The target was an amino acid deaminase from an unclassified Cryobacterium.

Target sequence: METERLAGRLHDLVAASALIGRGAPVKATLAEWAPYLLPQIVADRATGEFERWAHSTVLDENTETPVVSRELFETLHSEAGLPSSWPVGNAGLLHVYGYLLSNVPTPYGYKRDRWIDGRMAAVLGMNPTYFLPWATEPGTLLKRVTDAVFPILTEHHPRPITVARFDDVVDQESGRFFRTAIVNDRNNEQSALIYGVGHGAALKVVTVFPVSEPTTVWLEALRSEPPRPRYNVSSGAE

Starting minibinder: SKRKERMRKRLEKQIKEIKEEIKELKEELKELDPNDPKYKLYVEFIEEEIEFLEKIIRKFEKMIKKL

Predicted structure:
């Protein structure tokens, strides 16, 4: 029996993540084990899809350790044609593509599960495979995530799945603010948080993730507690 | 605090899940074909994964003690 040949694309993605985490050459490893990833990043570069995303850090807020290696971080930004300053980079590149390749468990599990386990798709009313990076759905993974999430932050009249949306002003003079949207899949009581950063009329996505607690519980928590580091960035994120 | 108690529960849950992952890797070791020309390479790879995961468990246990 060949134990290296695990079935399915998920197993190949996990193998790529482990190899890269041990210092394997990033591009060659992706070309062999996850050949669909870099072409999507190049396509998103060509269409400017990363521009709707702000900045984020790869440091997990709880462990204060990177969940994406420096070599992976730098390779991804180079392929995307984006500037970066380790450990801070483009939030869409990191949360959508970088997290798929993280092999570091966190107190919340593996970062890849955000897209792979079907919870984000369920919350947003999509079929369970909608956010798989090998899905046959139209467009790149980043475009599908961004098109699903960005209107929730920017629409004038929130849709019914948006159970709350509110702003926290950071600096009145500059017009800088943070926006939080809370969405709920009413059928399964699945919820997600979507964070954005605004400057005047412009708004960009920072992160989106599913939450496991009932909507009412964490609505109260968010209103009564300091903002989480929802954008995982220093004050330099604009 | 409620935030510390939620983090303790998350860390304990993750430690349990990582221990299950290690158990699965150990079962995979038992299923390897010793006559495979790459047997030693597969064993080394799986043992390195187990060692890495054990280090993560120790880190999470240390974080629990600091709560």
């Amino acid at each position: 029996m060949e134990t290296e040949r695990l079935a399915g694309r998920l197993h190949d993605l996990v193998a790529a993540s482990a190899l890269i985490g041990r210092g394997a050459p990033v591009k060659a490893t992706l070309a062999e084990w996850a050949p669909y990833l870099l072409p999507q990043i190049v396509a998103d570069r060509a269409t400017g899809e990363f521009e709707r995303w702000a900045h984020s850090t790869v440091l997990d807020e709880n462990t204060e350790t990177p969940v994406v290696s420096r070599e992976l971080f730098e390779t991804l930004h180079s392929e995307a044609g984006l500037p970066s300053s380790w450990p801070v980079g483009n939030a869409g590149l990191l949360h959508v593509y970088g997290y798929l390749l993280s092999n570091v468990p966190t107190p919340y599990g593996y970062k890849r599960d955000r897209w792979i386990d079907g919870r984000m798709a369920a919350v947003l009313g999509m079929n369970p495979t909608y956010f798989l990076p090998w899905a046959t759905e139209p467009g790149t993974l980043l475009k599908r995530v961004t098109d699903a999430v960005f209107p929730i932050l920017t629409e004038h009249h929130p849709r019914p799945i948006t159970v709350a949306r509110f702003d926290d002003v950071v600096d009145q003079e500059s017009g800088r603010f943070f926006r939080t949207a809370i969405v709920n899949d009413r059928n399964n009581e699945q919820s997600a948080l979507i964070y954005g950063v605004g400057h005047g009329a412009a708004l960009k996505v920072v992160t989106v993730f599913p939450v496991s607690e009932p909507t009412t519980v964490w609505l109260e928590a968010l209103r009564s507690e300091p903002p989480r580091p929802r954008y995982n960035v220093s004050s330099g994120a604009e | 605090s409620k935030r510390k108690e939620r983090m303790r529960k998350r860390l304990e849950k993750q430690i349990k899940e990582i221990k299950e992952e290690i158990k699965e890797l150990k079962e995979e070791l038992k299923e390897l074909d010793p006559n495979d020309p790459k047997y030693k390479l597969y064993v080394e790879f799986i043992e390195e994964e187990i060692e890495f995961l054990e280090k993560i468990i120790r880190k999470f246990e240390k974080m629990i003690k600091k709560l």

Every structure and every effect on binding described here came from computation, not experiment.

## Round 1: L11F

Leu11, in the binder's first helix, rested against target Pro107. L11F made for an essentially unchanged binder in the prediction, and was not kept. The ring reached target Thr63 as well as Pro107, but binder Phe60 lost Pro107 and Met63 lost target Asn62, so gains and losses may have cancelled.

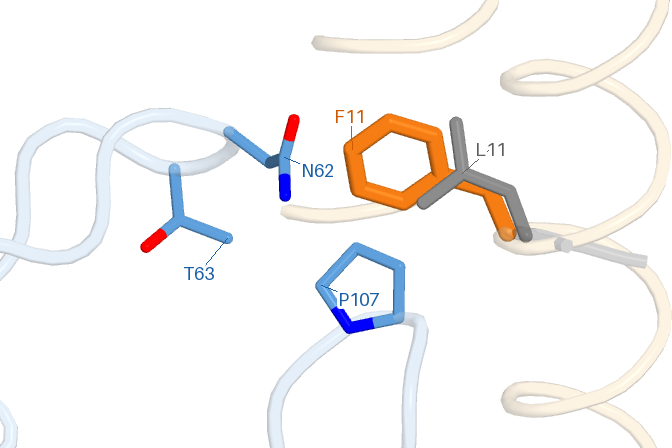
L11F near target Asn62, Thr63 and Pro107, with the old side chain gray, the new one orange and target residues blue. Here and below, any dashes link polar atoms that lie close in one sampled model; the text follows the consensus of the predictions, so the two can differ.

## Round 2: L53W

Leu53, in the binder's second helix, only grazed target Pro105 and Tyr110. With L53W, the predicted binding was far looser than that of the parent sequence. No reliable bound structure emerged, possibly because the large indole could not fit where leucine had.

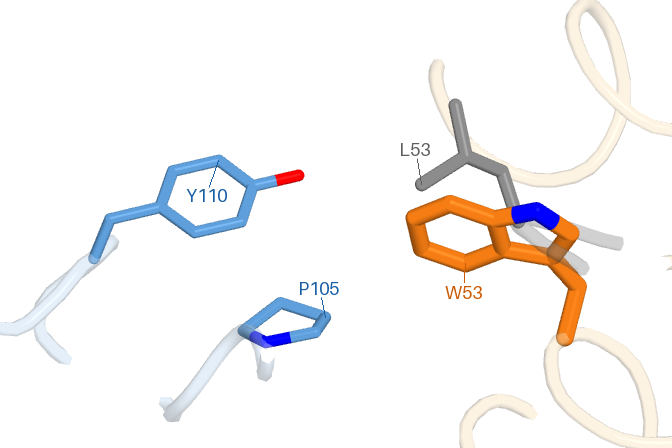
L53W beside target Pro105 and Tyr110.

## Round 3: E44M+E49Q

In the second helix, binder Glu44 had no stable target contact, while Glu49 formed a salt bridge with target Arg22. E44M+E49Q appeared to impair modelled binding and was dropped. Met44 lay against Arg22, and Gln49 hydrogen-bonded to target Tyr110. Removing two negative charges near an arginine may have cost more than these contacts returned.

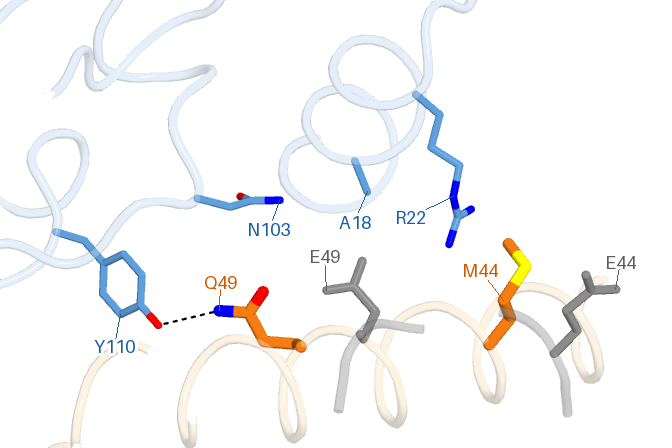
E44M+E49Q with target Ala18, Arg22, Asn103 and Tyr110.

## Round 4: L32N+F60Q

Binder Leu32, in the connecting loop, made no lasting target contact, whereas Phe60 in the second helix covered target Thr106 and Pro107. L32N+F60Q severely compromised predicted affinity, and the complex could not be modelled with confidence. Losing an aromatic ring against proline was a plausible cause, although Asn32 might also have unsettled the binder's fold.

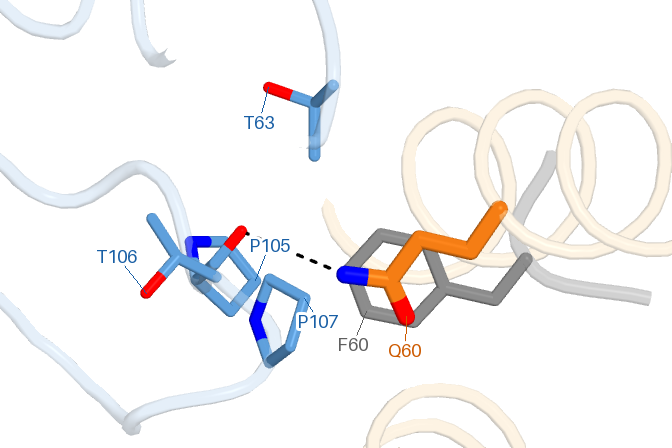
F60Q near target Thr63, Pro105, Thr106 and Pro107.

## Round 5: E49L

Binder Glu49, the salt-bridge partner of target Arg22, was next changed alone. E49L greatly weakened predicted affinity and left no dependable binding pose. The lost ion pair may have mattered in this parent sequence, or a branched hydrophobic side chain may have suited the site poorly.

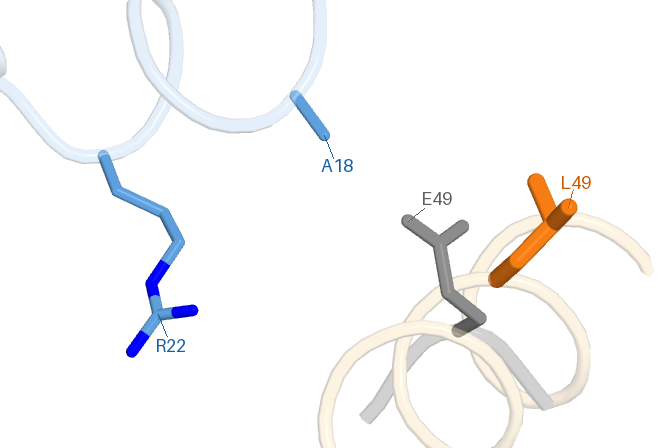
E49L near target Ala18 and Arg22.

## Round 6: I18R+Y42N

Ile18 in the binder's first helix touched target Pro105, and Tyr42 in the second had no consistent partner. Introduced into the parent sequence, I18R+Y42N produced a gain in computed binding and was carried forward. Arg18 spanned target Pro105 and Tyr110, while Asn42 remained unengaged. Binder Phe60 also gained Pro105, though Met7 lost target Asn62. Arginine's long reach offered a likely explanation, but neither mutation was tested alone.

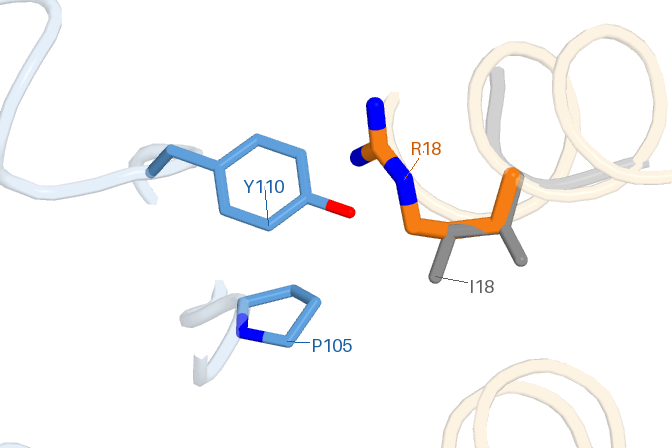
I18R beside target Pro105 and Tyr110.

## Round 7: L41M

Leu41, early in the binder's second helix, had no persistent contact with the target. L41M made for much the same predicted binding, and leucine stayed. Methionine found no partner either, consistent with a conservative exchange outside the interface as it then stood.

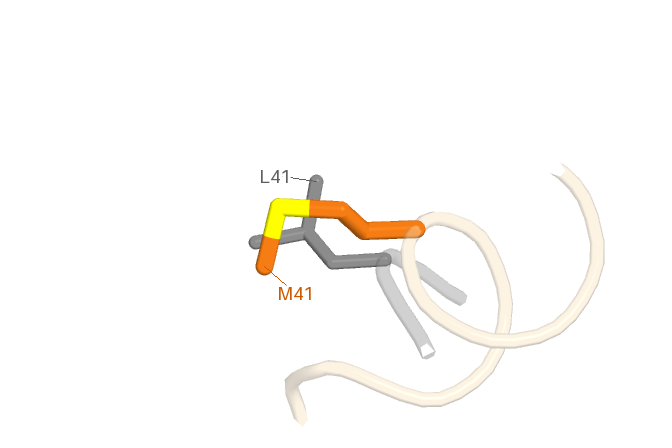
L41M, with no target residue close enough to be drawn.

## Round 8: R3Q+E21Y

In the first helix, binder Arg3 formed a salt bridge with target Glu225, and Glu21 lay against target Tyr110 and hydrogen-bonded to it. R3Q+E21Y was predicted to bind much more loosely than the parent sequence. Gln3 scarcely reached Glu225, Tyr21 held no contact, and binder Arg18 lost Tyr110. Weakening two separate attachment points together probably explained the loss.

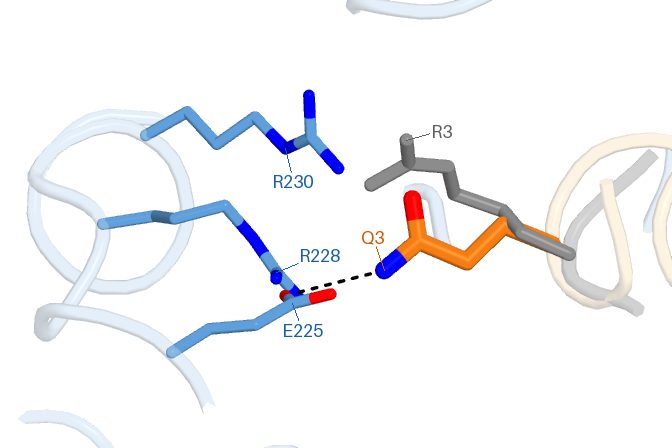
R3Q near target Glu225, Arg228 and Arg230.

## Round 9: R10Q+F60W

Binder Arg10 leaned on target Tyr108 and paired with Glu213, while binder Phe60 covered target Pro105, Thr106 and Pro107. R10Q+F60W appeared to impair modelled binding sharply and was discarded. Gln10 kept Tyr108 and hydrogen-bonded to the Pro107 backbone, but gave up the salt bridge. Trp60 lost Pro107, and nearby binder residues Lys59 and Met63 lost contacts with target Thr63 and Asn62, respectively. Either the missing charge or the larger ring could have been responsible.

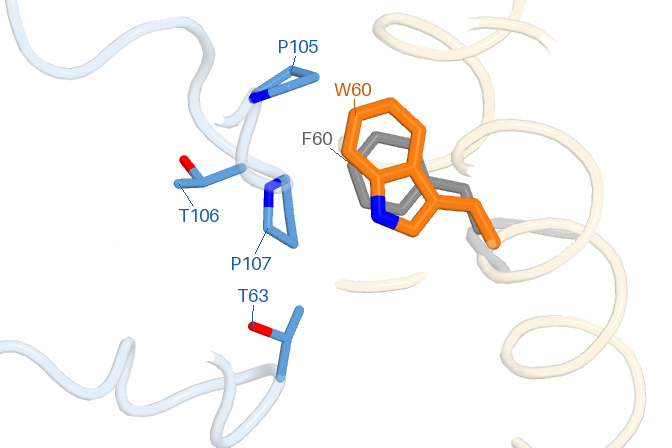
F60W with target Thr63, Pro105, Thr106 and Pro107.

## Round 10: F45L

Phe45, in the binder's second helix, lay against target Ala18 and Arg22, with a backbone hydrogen bond to the latter. The F45L mutation boosted predicted affinity and entered the parent sequence. Leu45 traded those contacts for packing against target Ala15. The smaller side chain may have seated better on this alanine-bearing helix, although the contacts alone did not explain the gain.

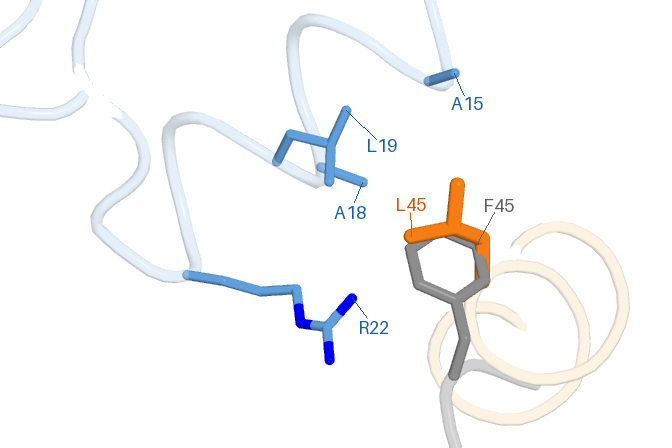
F45L against target Ala15, Ala18, Leu19 and Arg22.

## Round 11: M7F+L41M

Met7 in the binder's first helix touched target Pro107, and binder Leu41 now brushed target Leu19, Arg22 and Trp33. M7F+L41M weakened predicted affinity markedly and was set aside. Phe7 kept Pro107 and added target Asn62, binder Arg10 gained Pro107, and Met41 retained only a faint contact with Trp33. These shifts did not account for so large a loss.

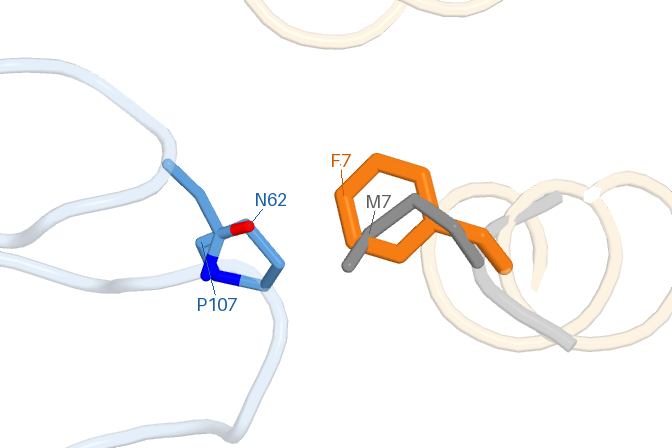
M7F beside target Asn62 and Pro107.

## Round 12: L41M

Binder Leu41, lightly touching target Leu19, Arg22 and Trp33, was then mutated alone. L41M produced a loss in computed binding and was not retained. Met41 made no stable contact. Unlike in round 7, leucine now bordered the target, which probably made its shape matter. The milder loss than in round 11 suggested that M7F had also been costly.

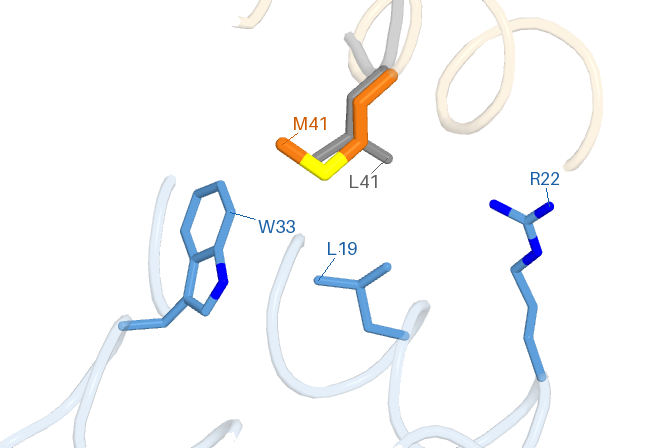
L41M near target Leu19, Arg22 and Trp33.

## Round 13: R6D+E21D

In the first helix, binder Arg6 skimmed target Val217 and Ala221, while Glu21 still hydrogen-bonded to target Tyr110. R6D+E21D made for about the same predicted binding, so the parent sequence stood. Asp6 had no partner, the shorter Asp21 only just reached Tyr110, and binder Phe60 lost target Pro105. The Glu21 hydrogen bond therefore seemed dispensable here.

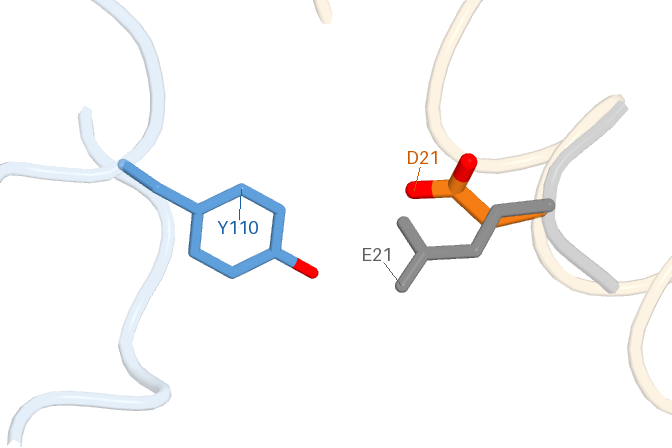
E21D beside target Tyr110.

## Round 14: N42Y+E49A

Binder Asn42 had no regular partner, and Glu49, no longer paired with target Arg22, made only slight contact with target Tyr110. N42Y+E49A was predicted to bind more tightly and became the parent sequence. The restored Tyr42 packed against target His11 and Trp33, while Ala49 held no contact. Binder Lys38 gained a salt bridge with target Glu32, and Leu45 reached Arg22. The earlier F45L may have let tyrosine find this aromatic patch, and Glu49 may have become expendable, but the two effects were not separated.

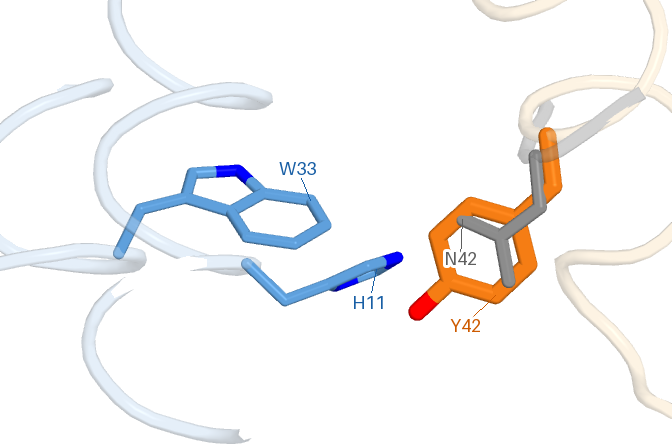
N42Y against target His11 and Trp33.

## Round 15: K2D+R3F

At the start of the first helix, binder Lys2 paired with target Glu220, and Arg3 paired with Glu225 while lying close to the like-charged Arg228. K2D+R3F appeared to have little effect on modelled binding and was not adopted. Neither new residue engaged the target. Exposed salt bridges often contribute little, and relief of the repulsion from Arg228 may have offset their loss.

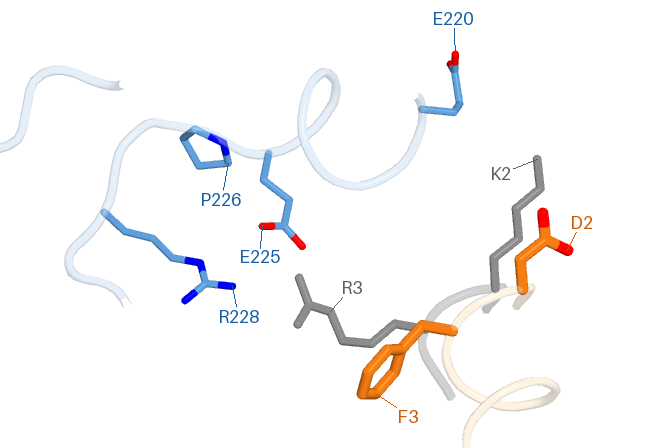
K2D+R3F near target Glu220, Glu225, Pro226 and Arg228.

## The resulting design

The best design, from round 14, differed from the start by I18R+F45L+E49A. It was predicted to bind far better, with a confidently modelled interface.

Final sequence: SKRKERMRKRLEKQIKERKEEIKELKEELKELDPNDPKYKLYVELIEEAIEFLEKIIRKFEKMIKKL

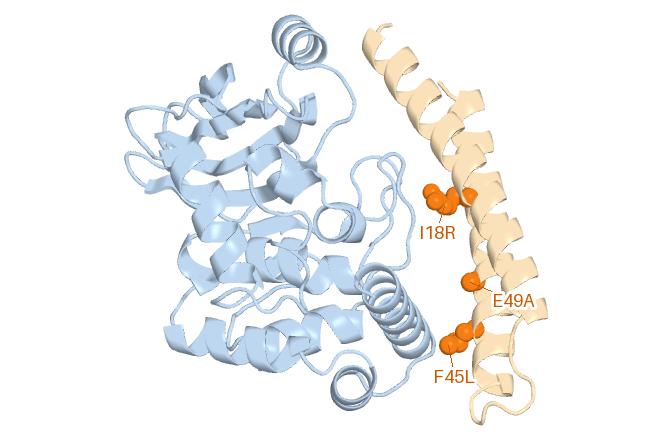
The final complex, with the target pale blue, the binder pale orange and side chains that differ from the start as orange spheres.

The predictions favored close packing around the target loop from Val104 to Tyr110. Binder Met7, Leu11, Gln14, Phe52, Ile56 and Phe60 supplied a largely nonpolar surface around its prolines. Long, positive side chains flanked them, with Arg18 reaching Tyr110 and Arg10 pairing with target Glu213.

At the target's helical patch, the predictions favored leucine at binder positions 41 and 45, and tyrosine at 42 against target His11 and Trp33. Binder Glu44 and Glu48 complemented target Arg22, and alanine sufficed at position 49 in the final background. Charges at binder positions 2 and 3 seemed less important.

The clearest things to avoid were tryptophan at binder position 53, leucine at 49 while its glutamate still paired with Arg22, and methionine at 41 once that position met the target. Replacing Phe60 or Arg10, or enlarging Met7, was also disfavored, though each was tested only alongside another mutation.